Mutating an antibody Fv against a phage tail assembly protein

The starting design was an antibody Fv set against a phage tail assembly protein from Nitrobacteraceae, possibly just one domain of it. All structures and binding effects here were predicted by computation, and none was measured. Residues are numbered sequentially along each chain, with antibody positions marked VH or VL.

Target: MTGPVMEVQLTQPVNIDGVAYDKLAVASLDAIARFNTAGPERVLLSMSRVFGVPRRVIRHLTNEDTQRAGDLIVQFLNDAARASRQFEI

Starting design: VH: EVQLQQSGAEIVRSGASVKLSCAASGFTITDLDIHWVKQRPEQGLEWIGWILLSDDEIAYAPKFQGKATMTADTSSNTAYLQLSRLTSEDTAVYFCNGNKYTGDRIIKNYWGQGTTLTVSS VL: DVLMTQTPLSLPVSLGDQASISCRSSQSLLNSIFLLSVEWYLQKPGQSPKLLIYKVSNRFSGVPDRFSGSGSGTDFTLKISRVEAEDLGVYYCFQTGQSPRTFGGGTKLEIK

Predicted starting complex, target first:
């Protein structure tokens, strides 16, 4: 283990179009860097891009699993903000 | 001053289609998340769907899937709502609404004045 | 669909009164920083709805500070500390946490 946590195990797996999703793994670090928080619709799109899954998968997550997926993304964003603040002084 | 100007009232026969318009003034509609809302007397407000022009994304409430078609014409700066196979249940006031966010803050929230649609038999 | 149940349906007040309007969702709404959950609108007679509160408690620009929103999970409240004549009309809650987005049934704020 040489980096940050890159996966969220789903407590309730999602089955969409015959495909089962039991975890969400980060598929694009660029999508995290470009995460768009401008409203609920763009949050949904950004999460889909981060994890490389259809939007319907994100839409069908339980509230708990959505929070856990969001917490992973927030961790990356906070780490970037922390690094940026090191240069403000 | 009205920043979203909707088309005038319509009386249309049952079974026909109608196309309602929502023209933006003073800004480009691609800057906004466009929503459509239906209001029937005594029944309150219903969300029809959204169109996100900058992202090329559309979503409809299930009740309006197949009934409503949202489009836009960026050259005329106008959003449209088309309603098909009209029935008396489609008699309502239809509003367009435009939102702009910076981060998770809403910085613009515009409503058109509403278009009254009456479906006659 | 998330059902939003508003109470009361009608709220008679005197000018200067405090007013409190409740909205309950049929499912817990997501309150993460990525998913906005509840907005409040006022529709005055003959007008379009106007945004008052978004993201549960944020006042939209130009909305007087006598309006406040609060809540979490399934229970959300709009309060008006001193009702003015211009506050009369129908108030709607609106959830944005799940698709389709859904309105509450409305609360008519009116003079006793």
């Amino acid at each position: 283990m040489t980096g940050p946590v890159m996966e969220v195990q789903l407590t309730q797996p999602v089955n969409i179009d015959g495909v089962a999703y039991d975890k969400l793994a980060v598929a694009s670090l660029d999508a995290i860097a470009r995460f768009n928080t401008a409203g609920p619709e763009r949050v949904l799109l950004s999460m889909s891009r981060v994890f490389g899954v259809p939007r319907r998968v994100i839409r069908h997550l339980t509230n708990e699993d959505t929070q856990r997926a969001g917490d992973l993304i927030v961790q990356f964003l906070n780490d970037a903000a922390r690094a940026s603040r090191q240069f403000e002084i | 001053e009205v920043q979203l100007q909707q088309s005038g009232a319509e009386i249309v026969r049952s079974g026909a289609s109608v196309k309602l318009s929502c023209a933006a003034s003073g800004f480009t509609i691609t800057d906004l998340d466009i929503h459509w809302v239906k209001q029937r007397p005594e029944q309150g407000l219903e969300w029809i769907g959204w169109i996100l022009l900058s992202d090329d994304e559309i979503a409809y409430a299930p009740k309006f899937q197949g009934k409503a078609t949202m489009t836009a014409d960026t050259s005329s700066n106008t959003a449209y709502l088309q309603l098909s196979r009209l029935t008396s249940e489609d008699t309502a006031v239809y509003f367009c609404n435009g939102n702009k966010y910076t981060g998770d803050r809403i910085i613009k929230n515009y409503w058109g004045q509403g278009t009254t649609l009456t479906v006659s038999s | 669909d998330v059902l939003m149940t508003q109470t009361p349906l009608s709220l008679p007040v005197s000018l200067g009164d405090q007013a409190s309007i409740s909205c309950r969702s049929s499912q817990s709404l997501l309150n993460s920083i990525f998913l906005l959950s509840v907005e409040w609108y006022l529709q005055k007679p003959g007008q379009s709805p106007k945004l008052l509160i978004y993201k549960v408690s944020n006042r939209f620009s130009g909305v007087p500070d006598r309006f406040s929103g609060s809540g979490s999970g399934t229970d959300f409240t709009l309060k008006i500390s001193r009702v003015e004549a211009e506050d009369l009309g129908v108030y709607y809650c609106f959830q944005t946490g799940q698709s389709p987005r859904t309105f509450g049934g409305g609360t008519k704020l009116e003079i006793k």

VH faced a charged helical surface. VH Asp33 and Asp55 formed salt bridges with target Arg42, and VH Glu57 with target Arg55, while target Glu41 was held by VH Trp50 and VL Arg101. VH Tyr101 lay over the target loop at Ala38 and Gly39, and VL Phe34 rested in a largely hydrophobic patch around target Phe35, Val43 and Val74. This design served as the first lead.

VH p.Asp55Glu/VL p.Ser99Gly made predicted binding stronger. In CDR-H2, the longer glutamate kept the salt bridge to target Arg42, added another to Arg49 and packed against Leu45. VL position 99, in CDR-L3, only grazed target Arg59 before and after. The extra reach was a plausible benefit, although the mutations were not tested separately. Both were carried forward.

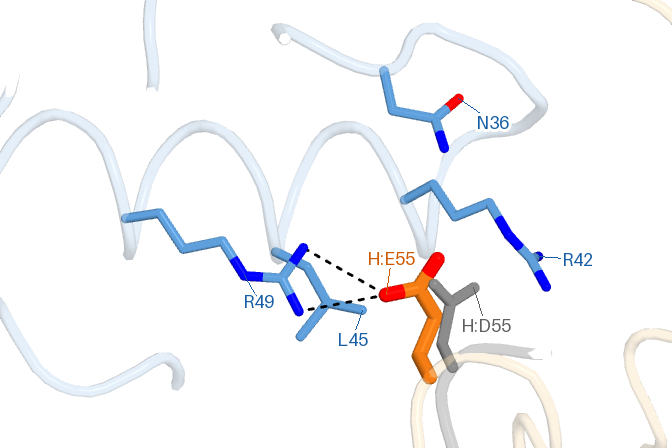
VH p.Asp55Glu, with the old side chain in gray, the new one in orange, and target Asn36, Arg42, Leu45 and Arg49 in blue. These views use one predicted model apiece and draw its polar contacts as dashes; some don't hold up in repeat predictions, and the text doesn't count them.

Incorporating VL p.Arg101Tyr boosted predicted affinity. This CDR-L3 residue exchanged its salt bridge with target Glu41 for a hydrogen bond and packing against the same residue, and VH Leu52 gained contact with target Arg42. Tyrosine probably suited the site because it offered a hydroxyl together with a firm ring surface. This design became the current lead.

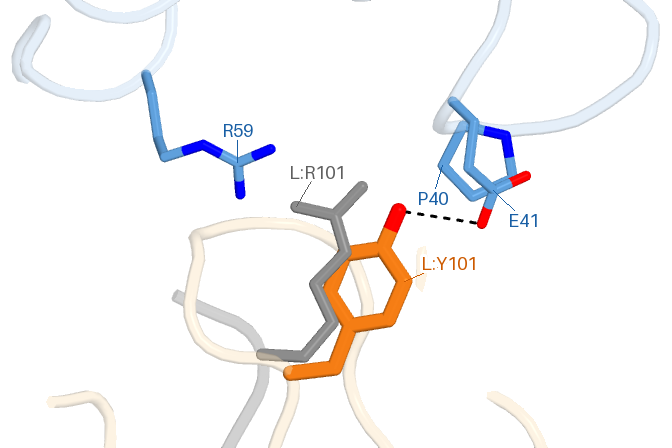
VL p.Arg101Tyr near target Pro40, Glu41 and Arg59.

In this binder, VH p.Leu52Tyr sharply reduced predicted binding. The CDR-H2 leucine had nestled against target Glu41 and Arg42, whereas the mutant could not be placed on the target with confidence. The ring may have been too large for that space. The leucine was retained.

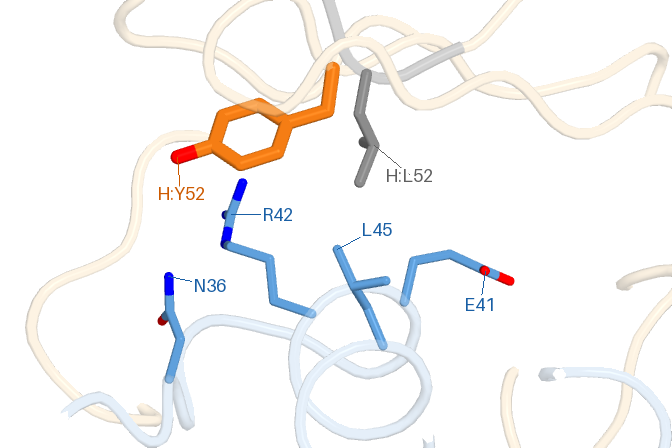
VH p.Leu52Tyr beside target Asn36, Glu41, Arg42 and Leu45.

According to the prediction, the VL p.Ile33Phe/p.Phe34Ser variant bound about as well as the current lead. Within CDR-L1, Ser34 gave up the phenylalanine's contacts with target Phe35, Val43 and Ile73. Phe33 took over all of them and also covered Thr37, Gly70 and Val74, of which the isoleucine had reached only Val74. The patch apparently accepted a ring from either position. The lead was unchanged.

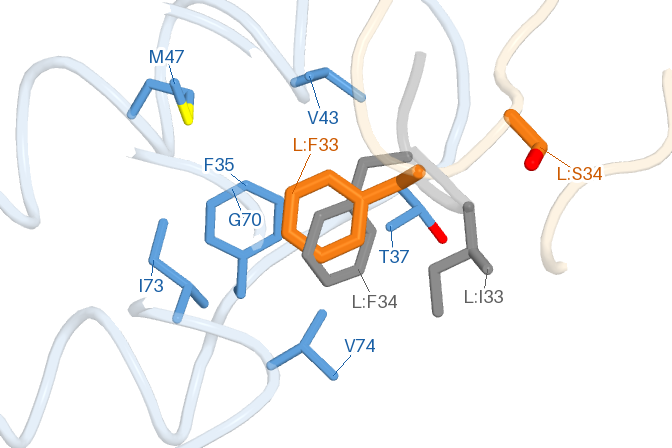
VL p.Ile33Phe/p.Phe34Ser at the target patch that includes Phe35, Val43, Ile73 and Val74.

With VL p.Phe34Leu/p.Tyr101Pro, predicted binding deteriorated relative to the current lead. Leu34 sat against target Gly70 and Val74 instead of Phe35, Val43 and Ile73, and Pro101 lost the hydrogen bond and packing with target Glu41. New contacts appeared with target Pro40 and the backbone of Arg59, but evidently did not compensate. Either lost ring could have been responsible, and neither mutation was kept.

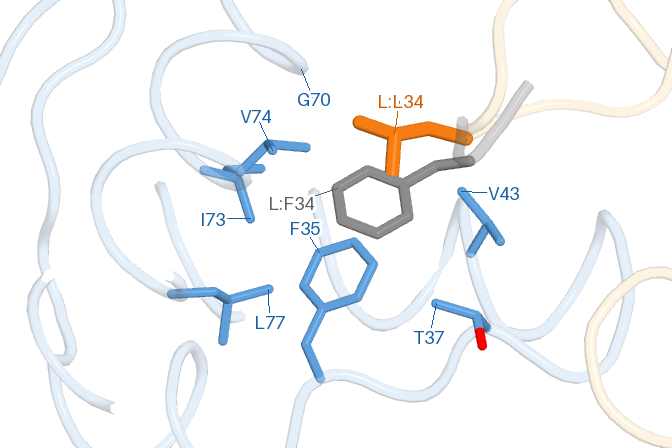
VL p.Phe34Leu among target residues including Phe35, Val43, Gly70, Ile73 and Val74.

The binder bearing VH p.Leu52Lys/VL p.Leu30Ile was predicted to stick to the target far worse than the current lead. No reliable binding geometry emerged. VH Leu52 had packed against target Glu41 and Arg42, and VL Leu30, in CDR-L1, against target Asn63. Lysine would have brought a positive charge next to Arg42 at a position that had already rejected tyrosine, though the isoleucine may also have contributed. Both leucines stayed.

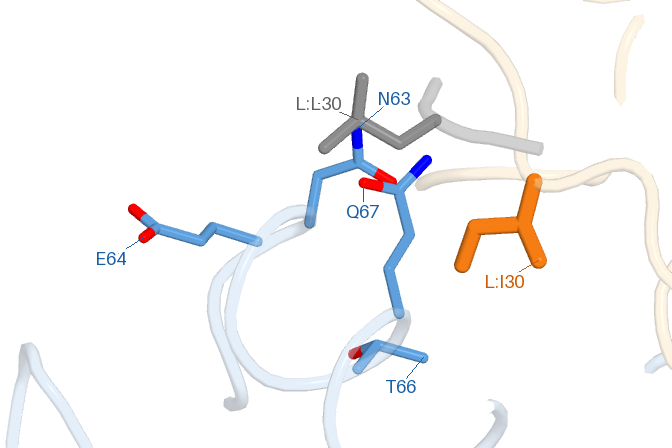
VL p.Leu30Ile near target Asn63, Glu64, Thr66 and Gln67.

VH p.Ala59Glu/p.Gly103Trp made predicted binding much weaker, leaving the complex without a dependable arrangement. VH Ala59 had just brushed target Arg55 and Arg59, and Gly103, in CDR-H3, had lain close to target Thr37 and Ala38. Tryptophan could have crowded that target loop or distorted CDR-H3, but its effect could not be separated from the glutamate's. The pair was discarded.

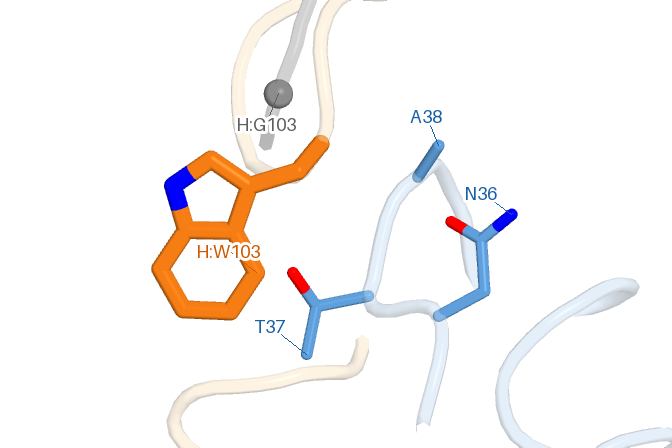
VH p.Gly103Trp laid onto the earlier design's pose, beside target Asn36, Thr37 and Ala38.

Incorporating VL p.Leu30Met/p.Tyr101Trp reduced predicted affinity. Met30 packed against target Thr66 in place of Asn63. Trp101 covered target Pro40 and Glu41 but lacked the tyrosine's hydrogen bond, and VH His35 bonded to Glu41 instead. This hinted that a ring alone was not enough at VL position 101, although the methionine might have shared the cost. The current lead stood.

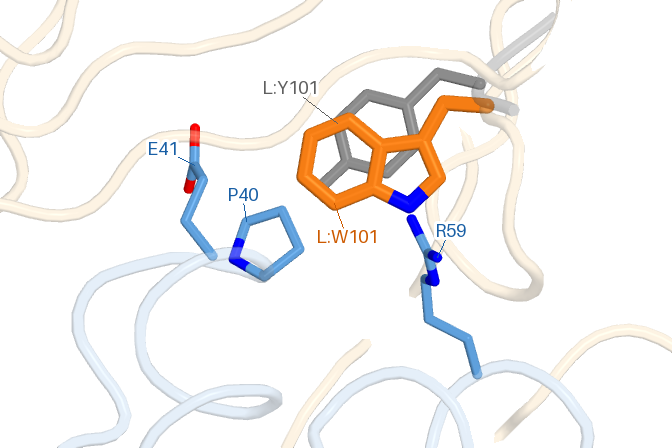
VL p.Tyr101Trp next to target Pro40, Glu41 and Arg59.

In this binder, VH p.Glu55Ala/VL p.Leu35Tyr reduced predicted binding. Alanine surrendered the salt bridges with target Arg42 and Arg49 and most of the contact with Leu45. Tyr35, in CDR-L1, merely skimmed target Val43, much as the leucine had. Removing an acid from between two arginines seemed the likelier cause, and neither mutation was adopted.

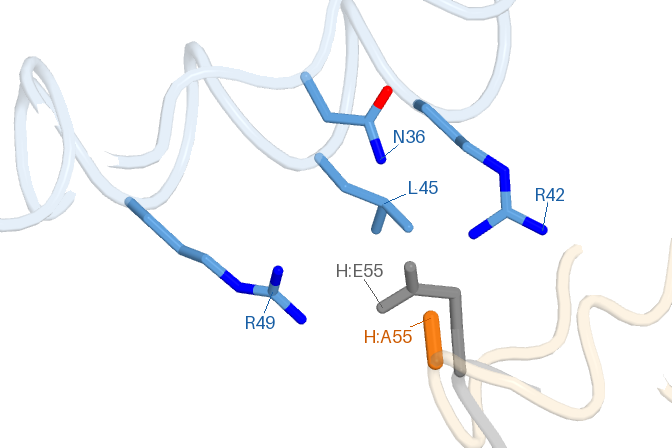
VH p.Glu55Ala facing target Asn36, Arg42, Leu45 and Arg49.

According to the prediction, the VH p.Asp104Ser/VL p.Gly99Arg variant bound worse than the current lead. In CDR-H3, serine lost most of the aspartate's packing against target Thr37. VL Arg99 formed a salt bridge with target Glu41 but also came near the positively charged Arg59, and the backbone hydrogen bond from VH Ile58 to target Arg55 disappeared. Repulsion and lost contacts may have outweighed the new ion pair. The design was set aside.

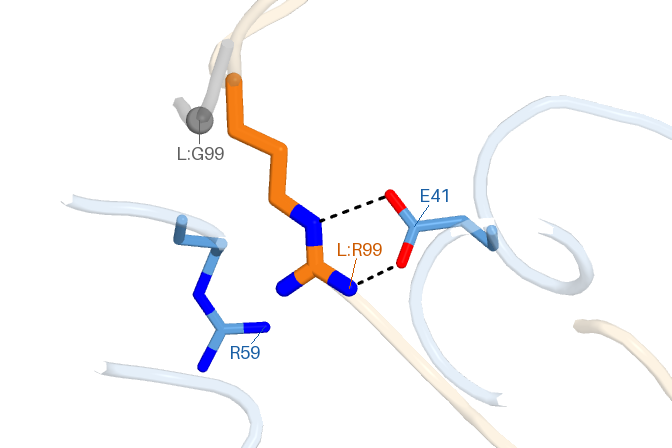
VL p.Gly99Arg with target Glu41 and Arg59.

With VH p.Ile58Tyr/p.Tyr101Thr, predicted binding deteriorated severely, and the model no longer settled on a credible complex. VH Ile58 had bonded to target Arg55 through its backbone, while VH Tyr101, in CDR-H3, had covered target Ala38 and Gly39. Threonine may have been too small to cover that loop, or the new tyrosine may have disturbed CDR-H2. Both mutations were dropped.

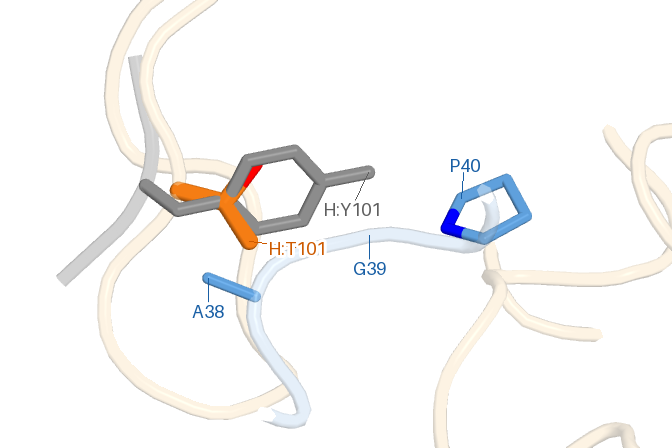
VH p.Tyr101Thr laid onto the earlier design's pose, by target Ala38, Gly39 and Pro40.

The binder bearing VH p.Glu55Asp/VL p.Gly99Asn was expected to stick about as well as the current lead. Aspartate kept the salt bridge to target Arg42 but no longer reached Arg49 or Leu45, and VH Ser54 lost its hydrogen bond to Arg42. VL Asn99 hardly met target Arg59, while VL Leu30 gained contact with target Thr66. The near tie suggested that an acid at VH position 55 mattered more than its length. The lead kept Glu55 and Gly99.

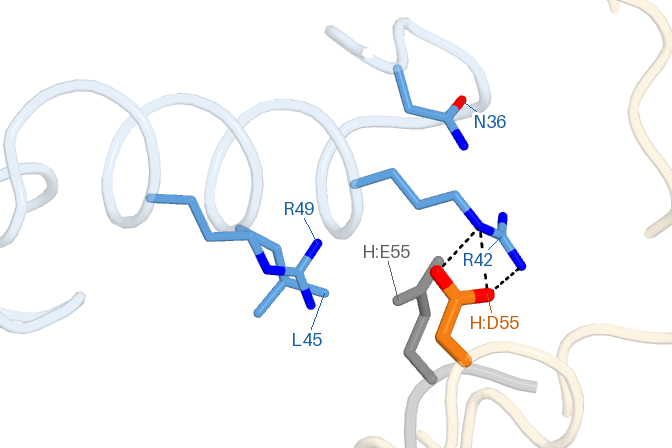
VH p.Glu55Asp near target Asn36, Arg42, Leu45 and Arg49.

VH p.Leu53Pro/VL p.Leu35Ser made predicted binding stronger. VH position 53 had no lasting target contact as either residue, and VL Ser35 lost even the leucine's faint touch on target Val43 and Thr66. The contacts did not explain the gain, though proline might have steadied CDR-H2. This design became the current lead.

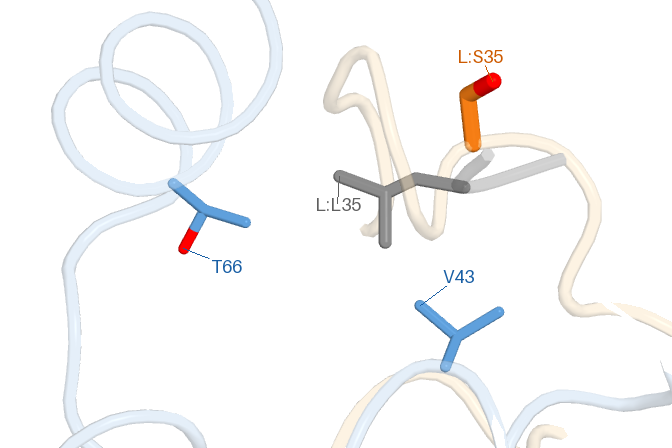
VL p.Leu35Ser with target Val43 and Thr66.

Incorporating VH p.Tyr101Phe/VL p.Ile33Arg reduced predicted affinity. Phenylalanine covered target Ala38 and Gly39 as tyrosine had, but VH Asp104 lost its packing against target Thr37. VL position 33 went from grazing target Val43 to grazing Thr37 and Val74. Either the missing hydroxyl or a charge beside the hydrophobic patch could have hurt, and the lead was unchanged.

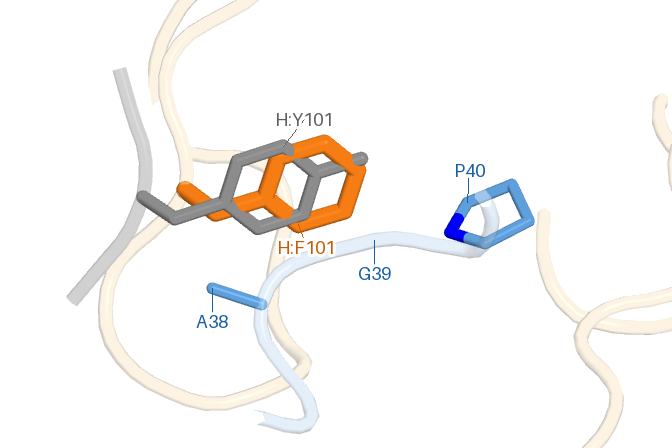
VH p.Tyr101Phe over target Ala38, Gly39 and Pro40.

In this binder, VH p.Asn99Arg/VL p.Gln98Gly boosted predicted binding. VH position 99, in CDR-H3, made no persistent target contact before or after, and Gly98, in CDR-L3, removed a marginal one with target Arg59. Any benefit was presumably indirect, since the contacts offered no explanation. Both mutations were kept.

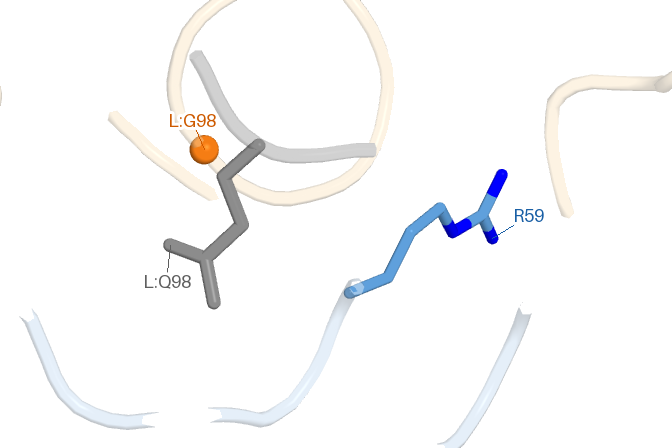
VL p.Gln98Gly near target Arg59.

That design was the best overall, combining VH p.Leu53Pro/p.Asp55Glu/p.Asn99Arg with VL p.Leu35Ser/p.Gln98Gly/p.Ser99Gly/p.Arg101Tyr. It was predicted to bind far better than the starting design, with moderate confidence in the modelled interface.

Final design: VH: EVQLQQSGAEIVRSGASVKLSCAASGFTITDLDIHWVKQRPEQGLEWIGWILPSEDEIAYAPKFQGKATMTADTSSNTAYLQLSRLTSEDTAVYFCNGRKYTGDRIIKNYWGQGTTLTVSS VL: DVLMTQTPLSLPVSLGDQASISCRSSQSLLNSIFSLSVEWYLQKPGQSPKLLIYKVSNRFSGVPDRFSGSGSGTDFTLKISRVEAEDLGVYYCFQTGGGPYTFGGGTKLEIK

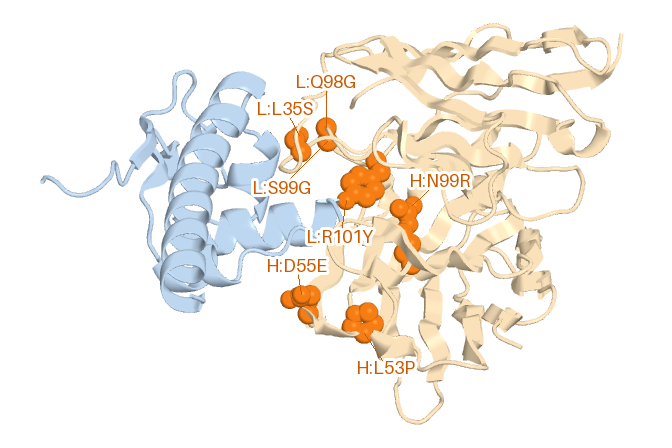
The final complex, with the target in pale blue, the Fv in pale orange and side chains that differ from the start as orange spheres.

The predictions favored a binder that met the target's arginines with acids: VH Asp33 and Glu55 at Arg42, Glu55 also at Arg49, and VH Glu57 at Arg55. Aspartate appeared workable at VH position 55 too. Target Glu41 was best served by VL Tyr101, which combined packing with a hydrogen bond, alongside VH Trp50 and Leu52. The patch around target Phe35, Val43, Ile73 and Val74 favored a phenylalanine from VL position 34 or 33. VH Tyr101 and Asp104 covered the target loop from Thr37 to Gly39, and VL Leu30 lay against target Asn63, Thr66 and Gln67.

The clearest mutation to avoid was tyrosine at VH position 52. On the weaker evidence of paired mutations, the predictions also disfavored lysine there, arginine at VL position 33 or 99, bulk at VH position 103, losing the acid at VH position 55, and replacing the tyrosine at position 101 of either chain.